A binder for this site has to satisfy two kinds of chemistry at once. The surface is made mostly of strands, where valine, isoleucine and proline side chains lie among threonines, histidines, a lysine and a glutamate. Greasy side chains must cover the nonpolar patches, while the polar groups and the strand backbone still need suitable partners.

The target is a DUF2945 domain-containing protein from an Alphaproteobacteria bacterium, and the binder is a nanobody. The structures are computed models, and every verdict on binding comes from a predicted interface score, not a measurement.

Target sequence: MAKSLHLHAPGTPVSWRWGSATAHGVIESVHTESITITSKGTQVTRHGKPHNPAYLIVQPHHAHKVLKLHSEVSETP
Starting nanobody: QVQLVESGGGLVQAGGSLTLSCVASGRTSSIIILGWFRQAPGKEREFVAAIIKRTGSPNYADSVKGRFTISRDDAKNTVYLQMNSLKPEETAVYYCAAVVPSSSRSGGDLYQYWGQGTQVTVSS

Here is the predicted structure of the unmutated complex.
Amino acid sequence: MAKSLHLHAPGTPVSWRWGSATAHGVIESVHTESITITSKGTQVTRHGKPHNPAYLIVQPHHAHKVLKLHSEVSETP
Amino acid sequence: QVQLVESGGGLVQAGGSLTLSCVASGRTSSIIILGWFRQAPGKEREFVAAIIKRTGSPNYADSVKGRFTISRDDAKNTVYLQMNSLKPEETAVYYCAAVVPSSSRSGGDLYQYWGQGTQVTVSS
């Protein structure tokens, strides 16, 4: 995997657009294959790839987890 | 594999201040979030504040924002909760908790490790 892609490791804080706001979370795990989770009773699937992995993301004040591709998030400073 | 020990609880008058400490031990390098929760008798446990281990970035419940401050001392594996302008309704057992990466794909028990709690009593 090319290091110039800036892939994120577990523990990395990230952000993404959520409606008109920016949501924040912390990467729990990295998946280079298809992954499905249940969030609020709904199944969510992302098709991770080596160059665009799926991140399982946790938020400190929410009980549910979020699933986003590398292309959908930004590292939070 | 992670142990959490809270301290600093006690009796304080309304409007007063108190600092809680949480010392982590064991496999502390696996922790990604440290948080504080509280539970009053007969009520559900509620989120108070959390800190992202890597960056020190804080998160607060709306009810405490502006009055409570979470901070850390990485050299001591310790997280602090400074509580100012305390209200009687904030009387509760306060728990330190940690998030560690897991194989679980659903939410539920996000915080896997918990301390035994420290009692905070705010008198009116």

Residues are numbered sequentially along each chain, not by an antibody scheme. In the starting model, binder I32 and I33 (CDR1) and I52 (CDR2) gather around target V26. Binder R54 and T55 (CDR2) reach target G11, T12 and P13, with R54 also forming a salt bridge to target E75. In CDR3, S102 hydrogen-bonds to target E28, the S104 backbone bonds to target K65, R105 lies along target I35 and I37, L110 covers target V58, and Y111 hydrogen-bonds to the backbone of target P60. This design is the first incumbent, the running best against which each trial is judged.

Trial 1 combines three swaps in the binder, I32N + I52F + S102I. The variant comes out behind in the prediction, and the starting design remains the incumbent. I32 had rested on target G11, V26 and E28, I52 on V26, and S102 had bonded to E28. The model no longer places the new side chains with confidence. Polar N32 probably suits the nonpolar part of this surface less well than isoleucine, but the three effects cannot be separated.

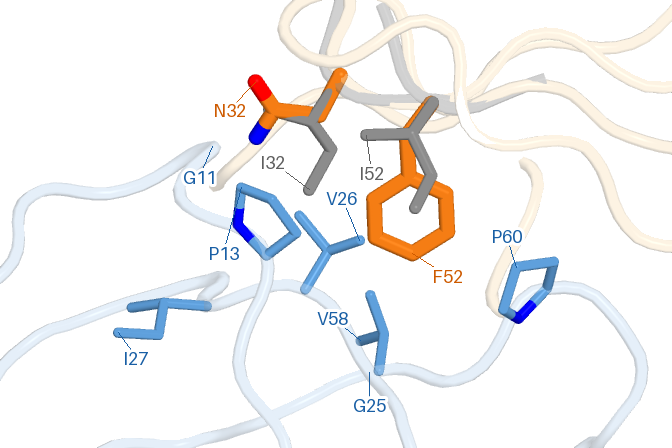
Swaps I32N and I52F, with the old side chains gray, the new ones orange and target residues including G11, V26 and P60 blue; the variant is laid onto the earlier design's pose. The close-ups each come from a single predicted structure, whose polar contacts are dashed; only those that persist from model to model count as bonds in the text.

Trial 2 pairs two CDR2 swaps, I52Y + R54I. It is a poorer predicted binder than the incumbent, which stays in place. Before the change, I52 touched target V26, while R54 lay on G11 and T12 and paired with E75. Neither replacement has a reliable placement. R54I removes a positive charge and I52Y adds a bulky ring with a polar end; either might be at fault, and the trial doesn't say which.

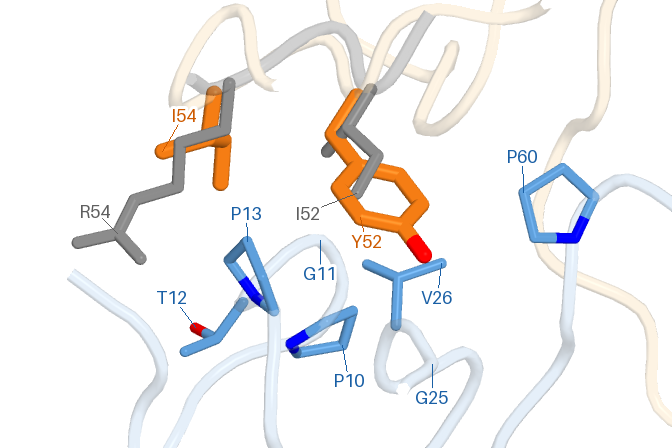
Swaps R54I and I52Y, drawn with target residues G11, T12, P13 and V26.

Trial 3 tests I52V alone in CDR2. This small trim is expected to reduce affinity, so I52 is kept. The isoleucine meets target V26; for valine, the model offers no dependable contact. Being slightly smaller, V52 may fill the space beside V26 less completely. Because nothing else changes, the loss belongs to this swap.

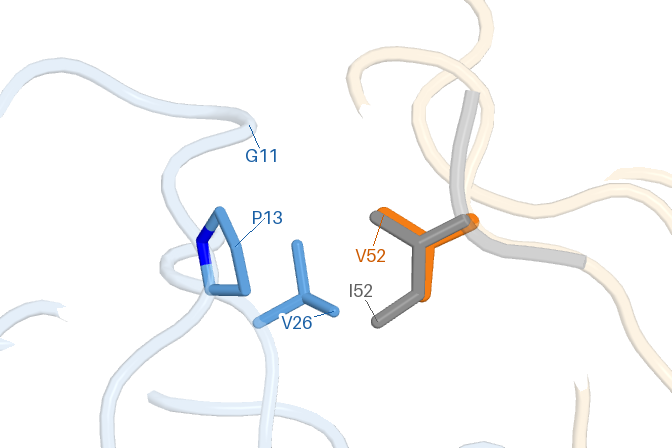
Swap I52V, drawn with target residues G11, P13 and V26.

Trial 4 makes three CDR3 swaps, P101A + S106R + Y111F. The prediction places the result behind the incumbent, and none is carried forward. P101 had only brushed target E28, S106 had sat loosely near T38 and K65, and Y111 had bonded to the backbone of P60. None of the replacements is confidently positioned. One plausible contributor is R106, which brings a positive charge towards the like-charged K65, though the trial does not isolate it.

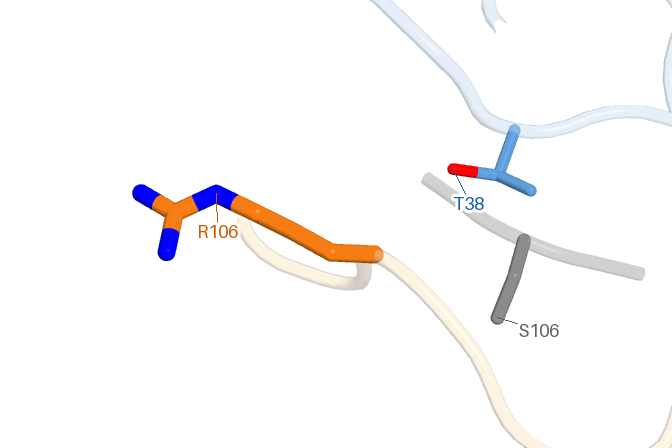
Swap S106R, drawn with target T38; the variant is laid onto the earlier design's pose.

Trial 5 joins I52L + N59I in CDR2 with S106P in CDR3. It, too, is a poorer predicted binder, and the incumbent is unchanged. The original I52 met target V26, N59 lay against P60, and S106 made slight contact with T38 and K65. The model cannot settle the new side chains. N59I gives up a polar group near a histidine, H61, which may not help, but blame cannot be divided among the three.

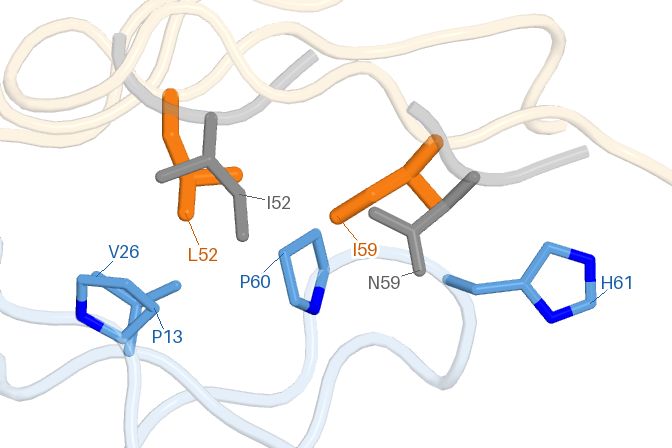
Swaps I52L and N59I, drawn with target residues P13, V26, P60 and H61.

Trial 6 changes one CDR3 residue, L110P. It comes out far ahead in the prediction and becomes the incumbent. L110 had touched only target V58; P110 meets V58, A63 and K65. Binder I33 and V99 also gain contact with V58, and R105 forms a salt bridge with target E33. There are costs: the S102 side chain's bond to E28, the S104 backbone bond to K65 and R105's contact with I37 all disappear. Proline's rigidity may hold the loop in a shape that suits this surface.

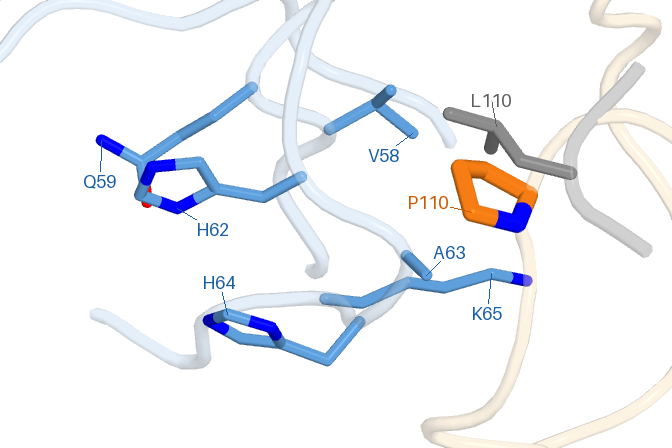
Swap L110P, drawn with target residues V58, A63, H64 and K65.

Trial 7 combines R54K in CDR2 with G107A in CDR3. The pair is expected to enhance affinity, and both swaps are carried forward. K54 keeps the hydrogen bond to target T12 and rests on G11, but the salt bridge to E75 is gone. A107 pairs through its backbone with T38 as well as K65, and lies against S39, H64 and K65. R105 gains a backbone pairing with T38 but loses its salt bridge to E33, while Y111 shifts its packing from P60 to A63. The added methyl at 107 probably helps cover the strand, although R54K may share the credit.

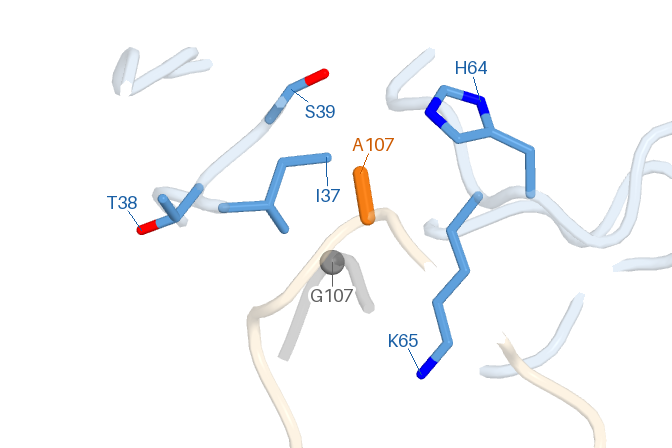
Swap G107A, drawn with target residues T38, S39, H64 and K65.

Trial 8 tests Y111G alone in CDR3. It falls far behind in the prediction, so Y111 stays. The tyrosine bonds to the backbone of target P60 and covers A63, whereas the model finds no dependable position for G111. Glycine has no side chain with which to replace either contact, the likely reason for so large a drop.

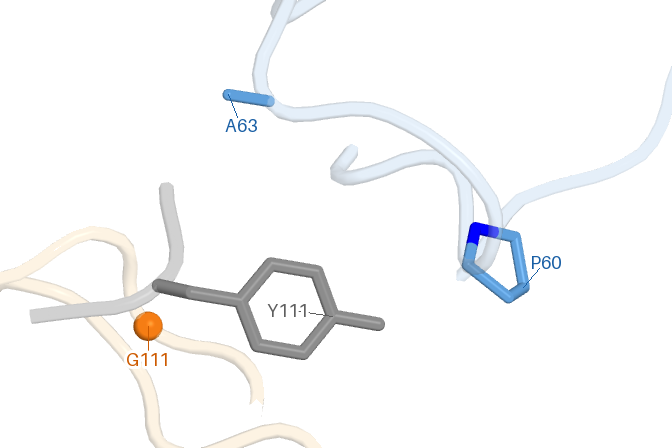
Swap Y111G, drawn with target residues P60 and A63.

Trial 9 pairs I32R in CDR1 with G108P in CDR3. The double variant is a far poorer predicted binder, and the incumbent holds. I32 lies on target G11, V26 and E28, while G108 comes only marginally near A63 and H64. Neither new residue is placed with confidence. Although E28 could in principle attract an arginine, a long charged chain is probably a poor replacement for isoleucine beside V26. The part played by G108P remains unknown.

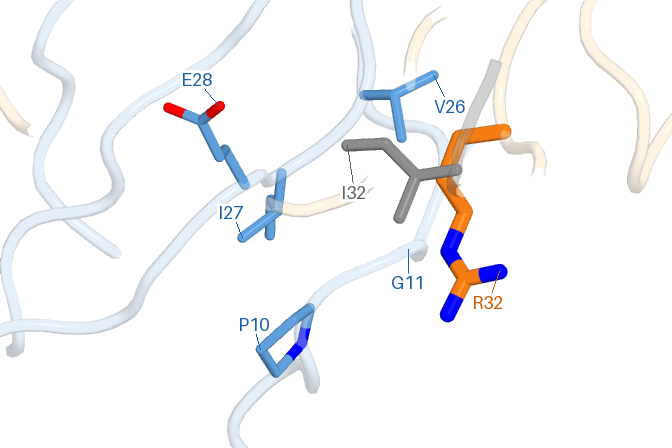
Swap I32R, drawn with target residues G11, V26 and E28.

Trial 10 brings together I52L in CDR2 and R105Q + D109N in CDR3. It is expected to reduce affinity greatly, and nothing is carried forward. L52 still covers target V26 and adds P13, while N109 makes the same slight contact with A63 as D109 did. Q105 keeps I35 but loses I37 and the backbone pairing with T38. Neighboring A107 loses its backbone bonds to T38 and K65 and its contact with S39. The shorter, uncharged Q105 may anchor this stretch less well, but the swaps were not tested apart.

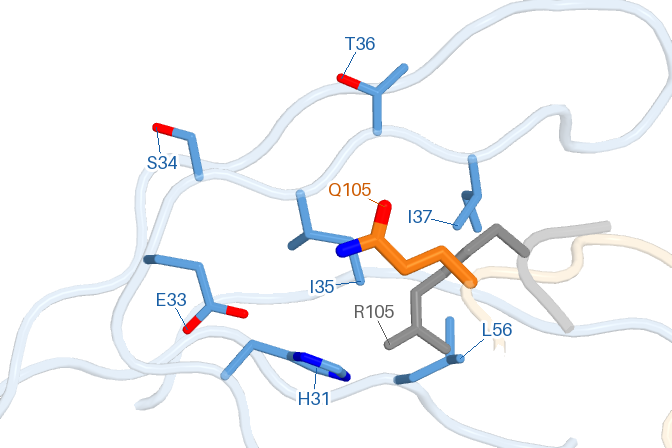
Swap R105Q, drawn with target residues E33, I35, T36 and I37.

Trial 11 isolates Y111F in CDR3. The prediction puts it level with the incumbent, which is retained. F111 loses the side-chain hydrogen bond to the backbone of target P60, but its ring rests on both P60 and A63. The A107 backbone also gains a bond to H64. Beside the large loss with Y111G, this suggests that the aromatic ring matters more than the hydroxyl.

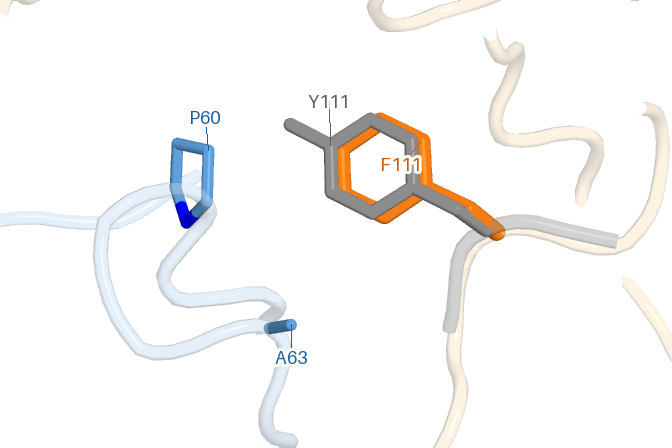
Swap Y111F, drawn with target residues P60 and A63.

Trial 12 makes one swap in each CDR, I32V + T55G + P110I. The result is a far poorer predicted binder, and the incumbent stands. V32 has only faint contact with target G11, V26 and V58, and G55 loses its hold on P13. I110, by contrast, touches the same four residues as P110: V58, A63, H64 and K65. K54 also loses its bond to T12, despite new bonds from S102 and S104 to K65. The smaller side chains at 32 and 55 may leave that side poorly covered, but P110I cannot be cleared.

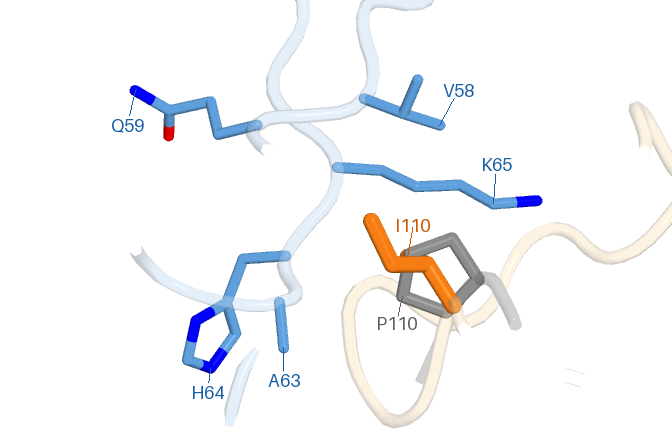
Swap P110I, drawn with target residues V58, A63, H64 and K65.

Trial 13 tests I32A alone in CDR1. It comes out far behind in the prediction, and I32 is kept. Where the isoleucine covers target G11, V26 and E28, the alanine only grazes V26. The binder shifts on the surface: K54 trades G11 and its T12 bond for P13, and the S102 backbone loses E28. N59 gains contact with P60, and the S106 backbone bonds to K65. Alanine is probably too small to hold this part of the interface.

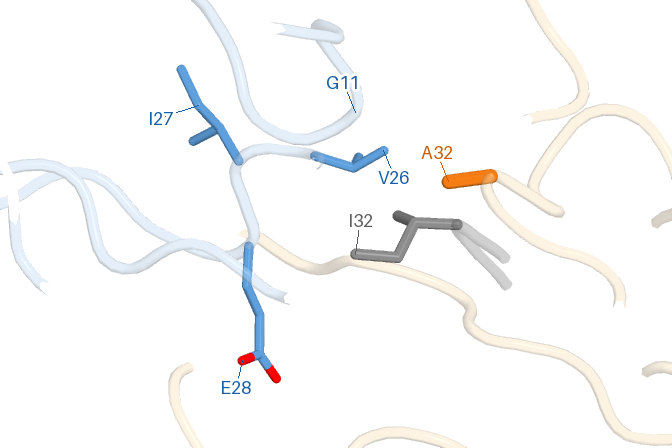
Swap I32A, drawn with target residues G11, V26, I27 and E28.

Trial 14 combines T55R in CDR2 with S102L + G108L in CDR3. It is expected to reduce affinity greatly, so all three are dropped. R55 keeps target P13 and adds a salt bridge to E75 and a bond to the backbone of T76. The L102 backbone still bonds to E28, and L108 makes only light contacts. Meanwhile, R105 and A107 lose their backbone pairings with T38. The new charge pair evidently does not rescue the trio, and the contacts do not show which swap does the damage.

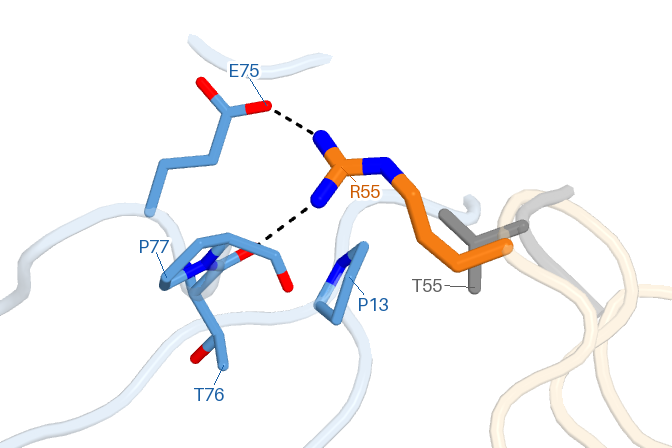
Swap T55R, drawn with target residues P13, E75 and T76.

Trial 15 makes a single CDR3 swap, S106N. Its predicted binding is about equal to the incumbent's, so the serine stays for now. N106 has the same loose contact with target T38 and K65, and the nearby S104 backbone gains a bond to K65. Exchanging one uncharged polar residue for another probably alters little at this lightly used position.

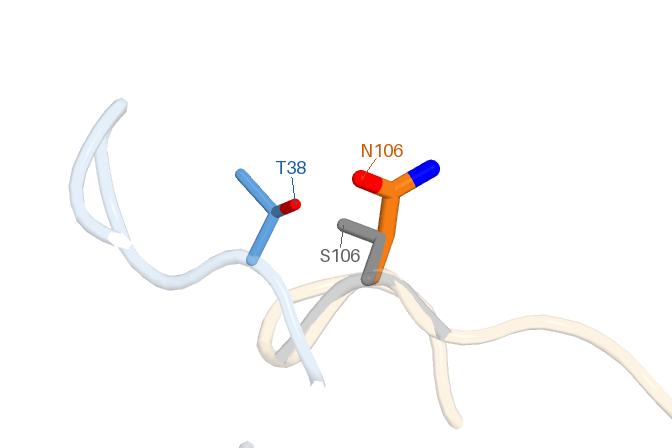
Swap S106N, drawn with target residue T38.

Trial 16 joins N59D in CDR2 with S106N + Q112N in CDR3. The combination is a better predicted binder and becomes the incumbent with all three swaps. N59 had only skimmed target P60; D59 lies against H61 and hydrogen-bonds to both its side chain and its backbone. The Y60 backbone also bonds to H61, and that of S104 to K65. N106 gains nothing of its own, and N112, like Q112, has no steady target contact. An acidic group beside a histidine is a plausible source of the gain, especially as S106N alone was neutral, but Q112N has not been tested separately.

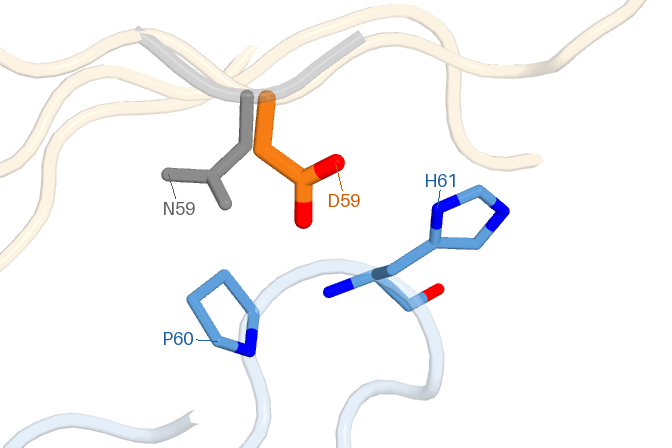
Swap N59D, drawn with target residues P60 and H61.

Trial 17 combines D59M in CDR2 with P110I + Y111R in CDR3. It falls far behind in the prediction, and the incumbent is unchanged. M59 lies on target P60 but gives up every D59 contact with H61, and the Y60 backbone bond to H61 goes too. I110 again keeps the contacts of P110, while R111 has no steady partner in place of P60 and A63. Losing the acid at 59 and the aromatic ring at 111 may both hurt; their shares are unknown.

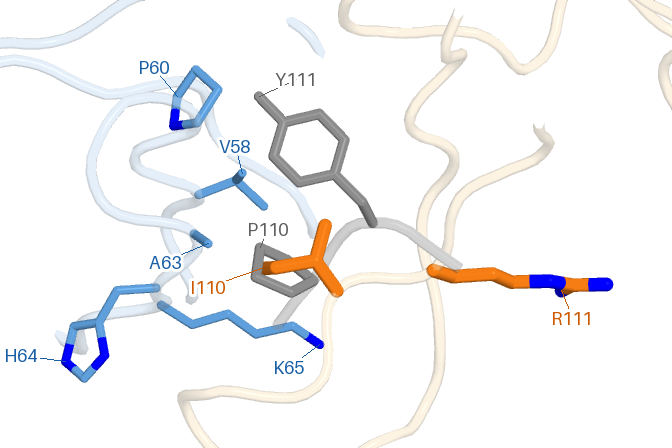
Swaps P110I and Y111R, drawn with target residues V58, P60, A63 and K65.

Trial 18 combines I33W in CDR1, K54Q in CDR2 and A107F in CDR3. This is a far poorer predicted binder, and none of the swaps is kept. The binder takes up a different pose: W33 moves from target V26, V58 and P60 to P50 and H51, Q54 has no steady contact, and F107 leaves T38, S39, H64 and K65 for P10. The two large aromatic side chains may not fit the original arrangement, but no single swap can be held responsible.

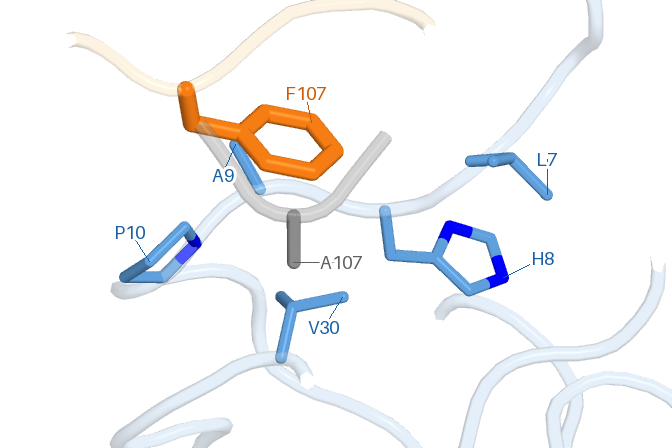
Swap A107F, drawn with target residues A9, P10 and V30; the old binder is laid onto the new pose.

The best design overall is the one from trial 16. It carries R54K, N59D, S106N, G107A, L110P and Q112N, and its predicted binding is far better than the starting design's.

Final nanobody: QVQLVESGGGLVQAGGSLTLSCVASGRTSSIIILGWFRQAPGKEREFVAAIIKKTGSPDYADSVKGRFTISRDDAKNTVYLQMNSLKPEETAVYYCAAVVPSSSRNAGDPYNYWGQGTQVTVSS

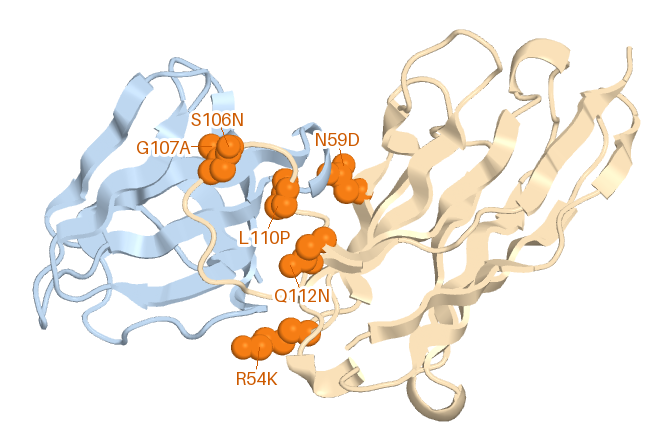
The whole final complex, with the target pale blue, the binder pale orange and the side chains that differ from the start shown as orange spheres.

What this target wants, as far as the predictions show, is a nonpolar center with well-chosen polar contacts around it. They favor isoleucine at binder positions 32 and 52, near target V26: I32A and I52V each fail alone, and no other replacement there appears in a winning design. I33 also belongs to this center, though its only swap came in a group. At 110 the predictions strongly favor proline over leucine beside target V58 and A63; isoleucine keeps similar contacts but appears only in losing groups. Position 111 needs an aromatic ring near P60 and A63, where tyrosine and phenylalanine score alike and glycine does poorly.

Around that center, an acid at 59 looks well matched to target H61, and lysine at 54 serves G11 and T12 without a salt bridge to E75. A small alanine at 107 accompanies backbone pairing with T38 and K65. These three gains came in combinations, so their individual credit is provisional. Position 106 tolerates serine or asparagine with little difference. The predictions advise against shrinking I32 or I52 or removing the ring at 111. They also urge caution with charge at 32, bulk at 33 or 107, and any change that disturbs the CDR3 backbone pairing, since those warnings rest on grouped swaps.